Biochemist: The target is a helix-turn-helix transcriptional regulator from Escherichia coli: GGTADRNRSHWSTSKTPSYTKSVSWQHHQQSVIYNGEIYNQELTEVAELITSPEAIKNNLAVAFLTKIIYQWICLMYADGKKDPQRRQIEKLIATLHASLQQRWSVADMAATIPCSEAWLRRLFLRYTGKTPKEYYLDARLDLALSLLKQQGNSVGEVADTLNFFDSFHFSKAFKHKFGYAPSAVLKNTDQHPTDASPHN

The starting design is a 73-residue minibinder: MDPFEIVIAAFIILSPPLIGQLIEIAKKAKKKGISKEKVKKRIMKKMKNFMKITSDFMDEVKEINEEEEEEEE

Structure prediction before any mutation:
């Protein structure tokens, strides 16, 4: 379960065990790409056209099917042209996002591929512009913001859930990224929390 | 011609038969009075199967190319 379940039980005196929901995020991402869910709306339109009694709409359905197939083929061509290094980093990134509550050292990340830590650093810098530590910290801080917006979470609990060394280090990193302390998010959650997470 | 271009050309060549199969599904469904919702599900299933097969095949081609690049380096 996620930290979010703790919010729904404000008066619970027990902490929830380690959260494991991250694996399902990775499977969901892969399913969307490879089972064609990105075309569900277009295929619904084709089904309406191809079942119409009007011959002109049946002809339009053929055109739309052709377009969808070629769009898919273009996606497969572009994916096939990605170099192996990009494929490696994208797979690791998906794994990290699926398990942000788990403690990840740079050595753990490197072992997933596997590769040396020096190689991993070059890979992250080349394709994300960040070191592995920087990338992972940014991802955890984005999740922290989401958790803090949920009722019942303290700064200390969020820091613990995301495996920060302590609340001080968490708060410092959070303020550096967002420009305000984590406690400021808690003061705003009971009314209309601001969307203060700008994208780079 | 690199291997990805050859595979993509094959997928393009297979597109008209696939479209023909989908048209046949719709024609048979009209003749039998099958609901639009069932026709949609059949079309979705066929298209998703095509996408899965092509994706799996591209994964195999990527593995072969990675082995060749490692040997040359």
């Amino acid at each position: 379960g996620g930290t979010a379940d703790r919010n729904r039980s404000h008066w619970s005196t027990s902490k929830t065990p380690s959260y494991t929901k991250s694996v399902s995020w990775q499977h969901h991402q892969q399913s969307v790409i490879y089972n064609g869910e990105i075309y569900n709306q277009e295929l619904t339109e084709v089904a309406e056209l191809i079942t119409s009694p009007e011959a002109i709409k049946n002809n339009l359905a053929v055109a739309f099917l052709t377009k969808i197939i070629y769009q898919w083929i273009c996606l497969m061509y572009a994916d096939g042209k990605k170099d192996p290094q990009r494929r490696q980093i994208e797979k690791l990134i998906a794994t990290l996002h699926a398990s942000l509550q788990q403690r990840w050292s740079v050595a753990d990340m490197a072992a997933t591929i596997p590769c040396s830590e020096a190689w991993l650093r070059r890979l992250f810098l080349r394709y994300t512009g960040k070191t592995p530590k920087e990338y992972y910290l940014d991802a955890r801080l984005d999740l922290a913001l989401s958790l803090l917006k949920q009722q019942g979470n303290s700064v200390g609990e969020v820091a613990d859930t995301l495996n920060f060394f302590d609340s001080f280090h968490f708060s410092k990193a959070f303020k550096h990224k967002f420009g305000y302390a984590p406690s400021a998010v808690l003061k705003n959650t009971d009314q209309h929390p601001t969307d203060a997470s700008p994208h780079n | 011609m690199d291997p990805f271009e050859i595979v993509i050309a094959a997928f393009i060549i297979l597109s008209p038969p696939l479209i023909g199969q989908l048209i046949e599904i719709a024609k048979k469904a009209k003749k039998k009075g099958i609901s639009k919702e069932k026709v949609k599900k059949r079309i979705m299933k066929k298209m998703k199967n095509f996408m899965k097969i092509t994706s799996d095949f591209m994964d195999e081609v990527k593995e072969i190319n990675e082995e060749e690049e490692e040997e040359e380096e």

How does it sit?

Structural biologist: The structures and binding effects here are model predictions, not experimental findings. Two binder helices lie against a largely helical surface. Helix 1 runs from target G80 past I73, I69 and L65 to I50. Helix 2 returns over target T51, L43, Y39 and W72. Binder D2, K62 and E66 form salt bridges with target K81, D79 and R87, respectively.

Biochemist: Binder I13, in helix 1, has no stable contact with the target. Is the I13A variant going to bind worse?

Structural biologist: No, it is predicted to bind better, and becomes the best design so far. Alanine makes no lasting contact either, so the contacts don't explain the gain.

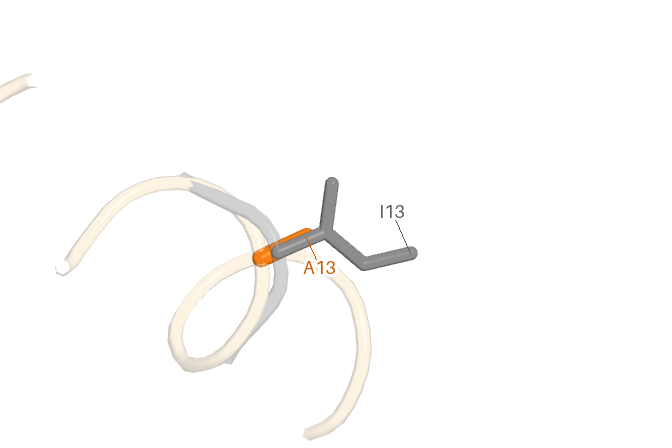
I13A, with the old side chain gray and the new one orange; target residues, otherwise blue, are too distant to appear. Throughout, dashed lines are the polar contacts of just the one model drawn; the text goes by what most predictions agree on, which may be fewer bonds.

Biochemist: Binder D59, in helix 2, also lacks a regular partner. Does adding D59E gain affinity?

Structural biologist: No, predicted affinity is about unchanged, so aspartate stays. The glutamate lies near target D79, a like charge that offers no attraction.

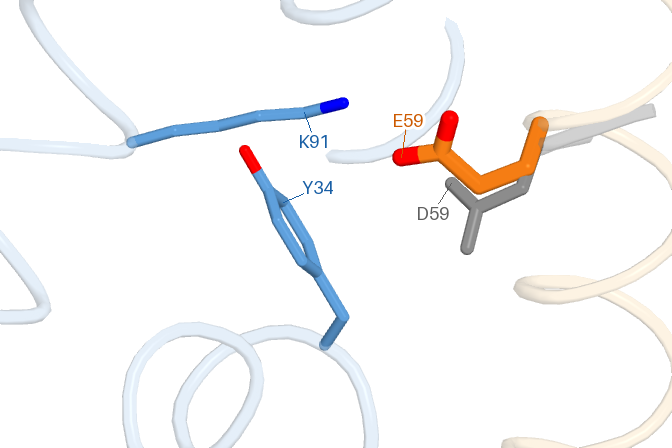
D59E with target Y34 and K91.

Biochemist: Binder F4, early in helix 1, rests on target G80. Does F4S favour binding or disfavour it?

Structural biologist: It strongly disfavours it in the model. Serine loses that contact. Glycine leaves the target's backbone exposed, and a broad ring probably covers it as a small polar group cannot.

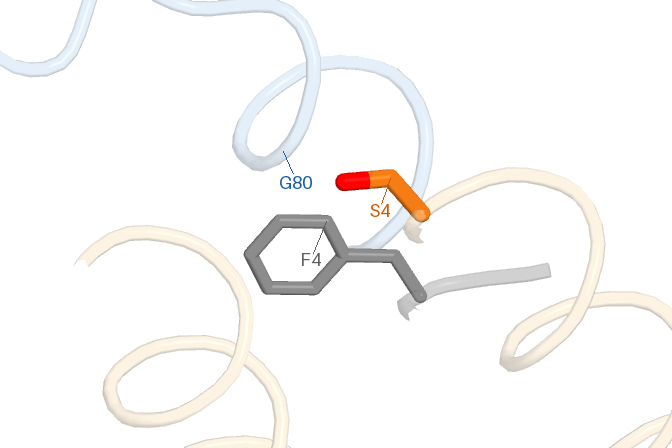
F4S with target G80.

Biochemist: Binder M51, in helix 2, lies against target Y39 and W72. How would you characterise the impact of M51V on the bound state?

Structural biologist: The modelled bound state is greatly destabilised, and the binder cannot be placed reliably. Valine may be too short to reach those aromatic rings.

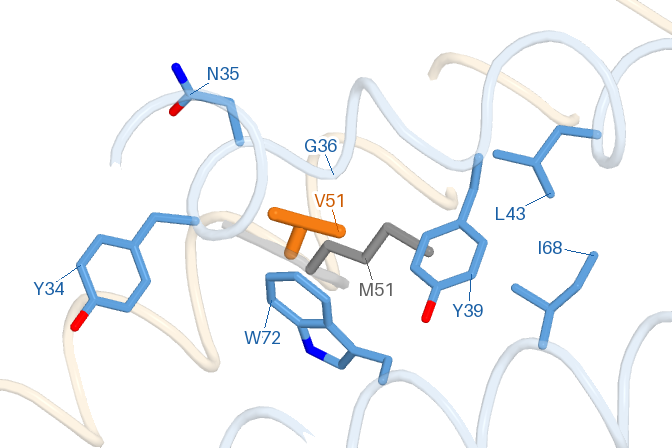
M51V laid onto the earlier pose, with target Y39, W72 and neighbours.

Biochemist: Binder A26, in helix 1, touches target I50. Is A26E going to bind worse?

Structural biologist: Yes, far worse by prediction, with no trustworthy arrangement of the complex. A longer, charged side chain probably cannot fit against that hydrophobic residue.

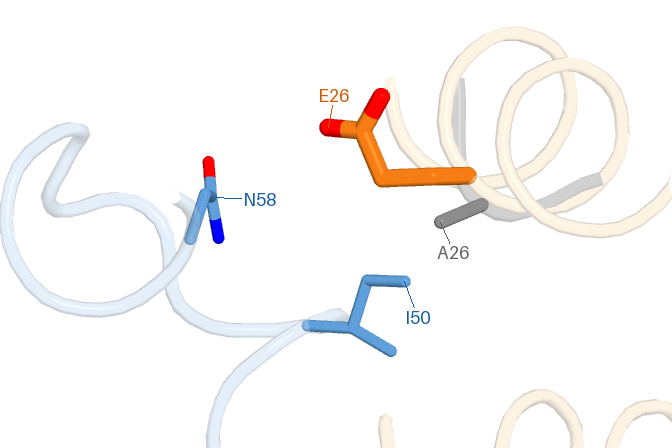
A26E laid onto the earlier pose, with target I50 and N58.

Biochemist: One turn back, binder L22 meets target L65. Is L22V a gain-of-affinity mutation?

Structural biologist: Yes, predicted affinity improves, making I13A+L22V the best design so far. Valine still meets target L65, while binder K40 trades a salt bridge with target E48 for a hydrogen bond to target T44. The smaller side chain may let the helices settle differently.

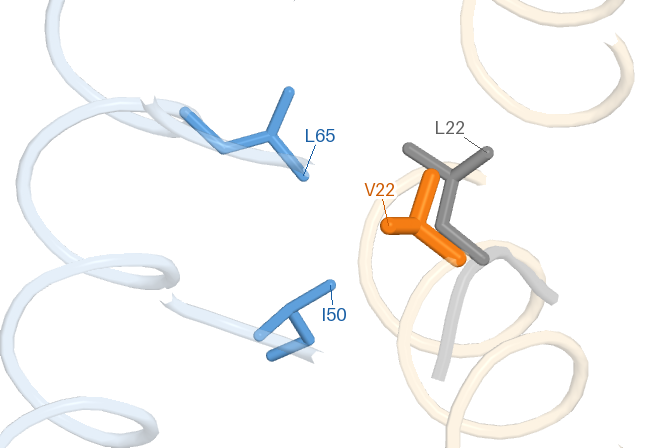
L22V with target I50 and L65.

Biochemist: Binder F50, in helix 2, spans target I69 and W72. Does F50I favour binding or disfavour it?

Structural biologist: It heavily disfavours predicted binding. Isoleucine holds neither contact, and the binder shifts, losing its hold on target G80 and K81. The ring's reach and flat face seem important here.

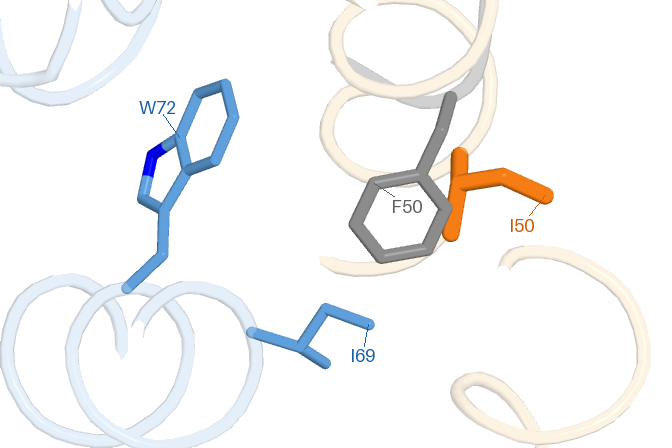
F50I with target I69 and W72.

Biochemist: A turn further on, binder T54 hydrogen-bonds to target W72. What does T54G do to the bound state?

Structural biologist: It is predicted to destabilise it. Glycine only grazes target W72 and M76. Losing the hydroxyl is a likely cause, and glycine may also loosen the helix.

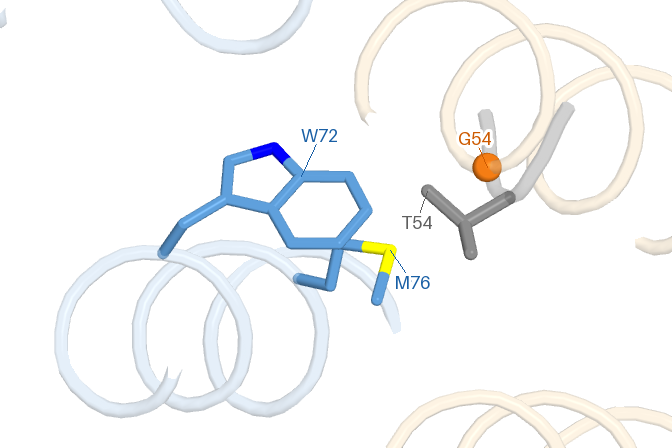
T54G with target W72 and M76.

Biochemist: Binder I19, in helix 1, nestles against target L65, T66 and I69. Will I19M bind worse?

Structural biologist: Yes, worse in the model. Methionine reaches the same residues, but the binder moves and its D2 loses the salt bridge to target K81. Isoleucine's branched shape may position the helix better.

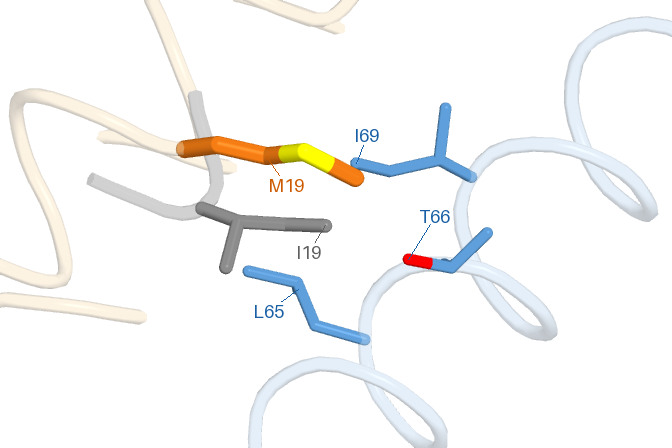
I19M with target L65, T66 and I69, the old binder laid onto the new pose.

Biochemist: Binder M51 now touches target G36, Y39 and W72. Does M51I gain affinity?

Structural biologist: No, computed affinity is much the same, so methionine stays. Isoleucine keeps those partners and adds target Y34. It branches like valine, which suggests that valine's problem is size.

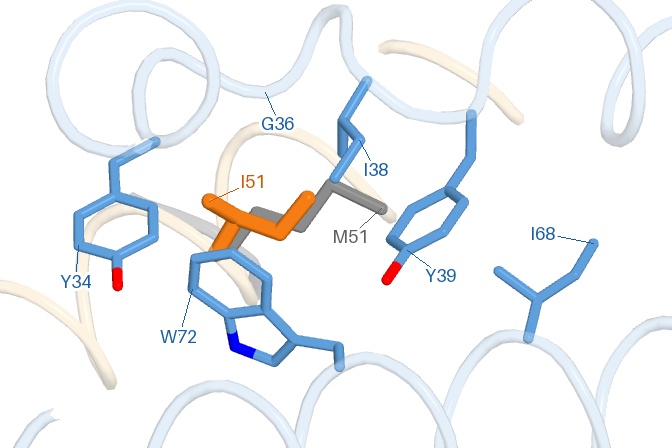
M51I with target Y34, G36, Y39 and W72.

Biochemist: Binder M47, in helix 2, sits among target L43, L65 and I69. Does M47Y favour binding or disfavour it?

Structural biologist: The prediction is that it disfavours it. Tyrosine meets target Y39, L43 and I68 in a shifted pose. A rigid ring probably fits this hydrophobic patch less easily than flexible methionine.

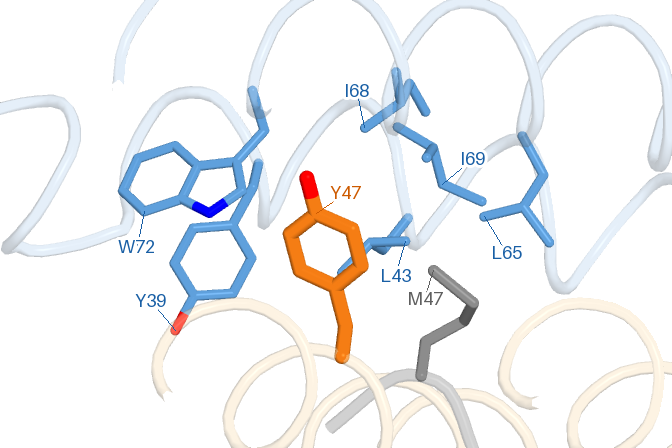
M47Y with target Y39, L43, L65, I68 and I69.

Biochemist: Binder K36, early in helix 2, leans on target T51. How does K36L affect the bound state?

Structural biologist: The modelled bound state is stabilised, so I13A+L22V+K36L is the best design so far. Leucine lies against target A47 and E48, and the binder resettles, bringing its M47 to target I68 and its M51 to target I38. Both the local nonpolar packing and the repositioning may help.

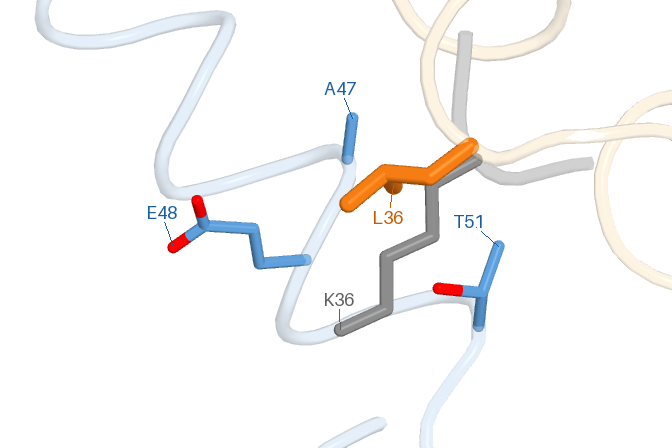
K36L with target A47, E48 and T51.

Biochemist: In that design, binder D59 touches target S31 and lies near target D79. Is D59E going to bind worse here?

Structural biologist: No, about equally by prediction, and it is not kept. The pose moves and the contact with target S31 goes, but the like charges remain close, which may be why little changes.

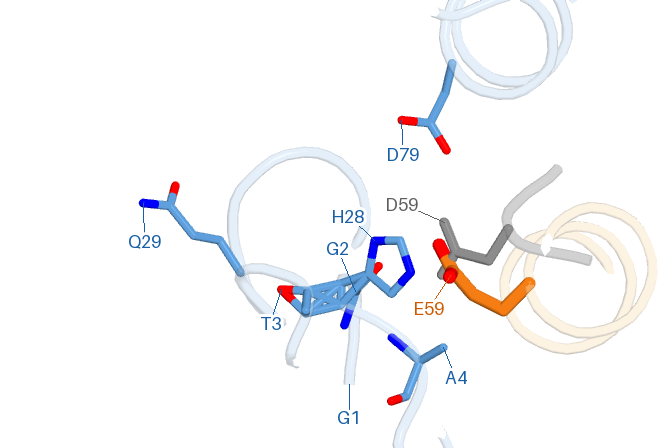
D59E with target H28, Q29, D79 and the target's N-terminal residues.

Biochemist: Binder I19 now contacts target L65 and I69. Is I19V a gain-of-affinity mutation?

Structural biologist: No, it sharply reduces predicted affinity. Valine keeps target L65 but loses I69, and the binder shifts. Taken with methionine, this suggests that both length and shape matter.

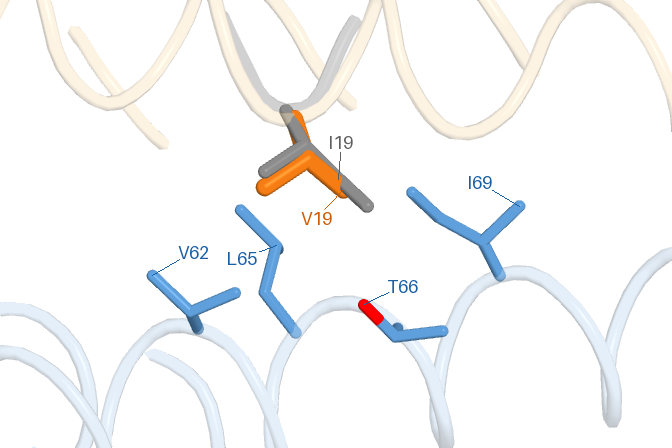
I19V with target V62, L65, T66 and I69, the old binder laid onto the new pose.

Biochemist: Binder M47 now touches target L43, I68 and I69. Does M47Y favour or disfavour binding in this setting?

Structural biologist: It again disfavours modelled binding. Tyrosine adds target Y39 and L65, plus a hydrogen bond to the backbone of target I68, so the contacts alone don't explain it. The accompanying shift in pose may be the cost of fitting the ring.

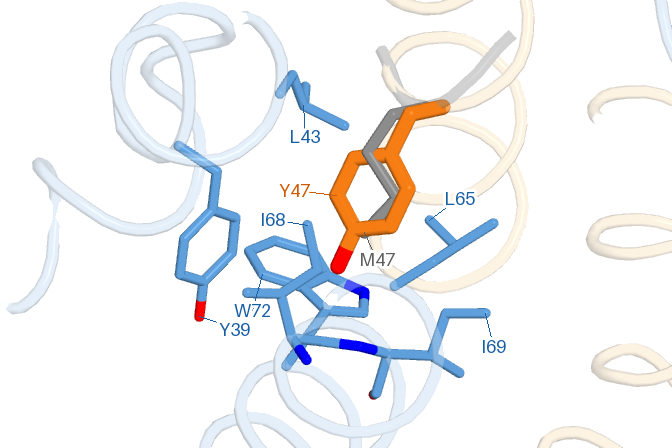
M47Y with target Y39, L43, L65, I68 and I69, the old binder laid onto the new pose.

Biochemist: Binder K48, in helix 2, touches target G36 and hydrogen-bonds through its backbone to target Y34. What is the impact of K48H on the bound state?

Structural biologist: The computed bound state is about as stable, so lysine stays. Histidine hydrogen-bonds to target N40 and the backbone of target G36, but lost packing elsewhere, on target I68 and I38, may offset that.

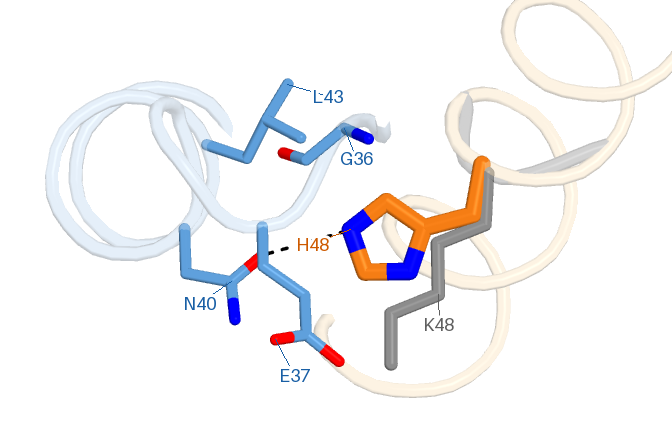
K48H with target G36, E37, N40 and L43, the old binder laid onto the new pose.

Biochemist: Binder I23, in helix 1, rests on target V62. Will I23W bind worse?

Structural biologist: Yes, it is expected to. Tryptophan also reaches target I50 and N58, but the binder shifts and loses contacts with target G80 and K81. Bulk here probably displaces the helix's other end.

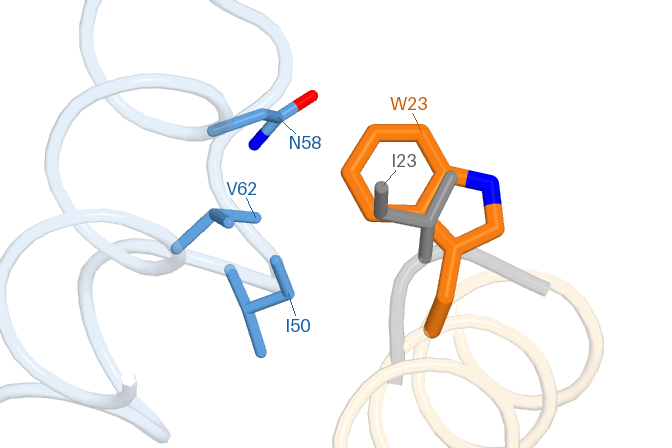
I23W with target I50, N58 and V62.

Biochemist: Binder E66, late in helix 2, now just brushes target Q85. Does E66Y gain affinity?

Structural biologist: No, predicted affinity is essentially unchanged, and glutamate stays. Tyrosine lies on target P84, perhaps too peripheral a contact to matter.

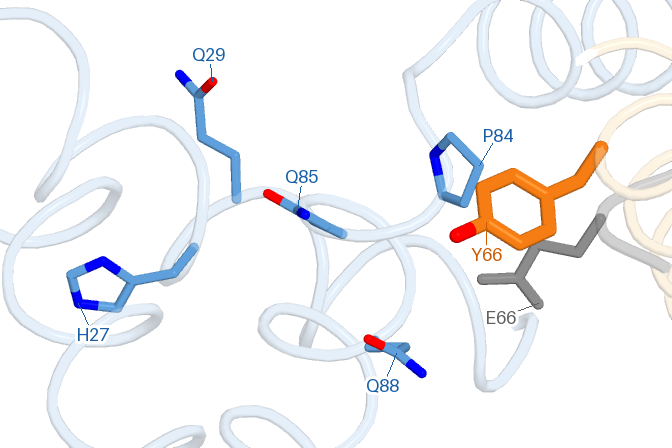
E66Y with target P84, Q85 and Q88.

Biochemist: Which design is best overall?

Structural biologist: I13A+L22V+K36L, predicted to bind far better than the start, with a confidently modelled interface: MDPFEIVIAAFIALSPPLIGQVIEIAKKAKKKGISLEKVKKRIMKKMKNFMKITSDFMDEVKEINEEEEEEEE

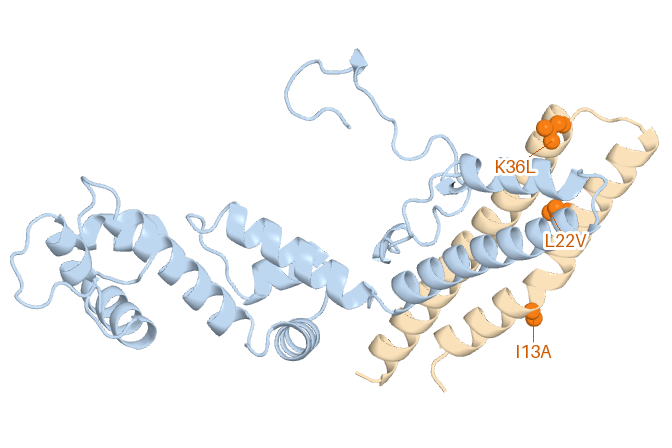
The final complex, with the target pale blue, the binder pale orange and the mutated side chains as orange spheres.

Biochemist: What does this target want from a binder?

Structural biologist: The predictions favour closely fitted hydrophobic side chains along both helices. On binder helix 1, that means a ring at F4 over target G80, isoleucine at 19 and 23 against target L65, I69 and V62, and compact residues at 22 and 26. Alanine is preferred at 13, for no evident interface reason.

On binder helix 2, they favour leucine at 36, flexible methionine at 47, and F50, T54 and either methionine or isoleucine at 51 around target W72. The mutations at binder 48, 59 and 66 make little difference.

They argue against shrinking binder 4, 19, 50 or 54, valine at 51, methionine at 19, glutamate at 26, and large rings at 23 or 47, even when those rings touch more of the target.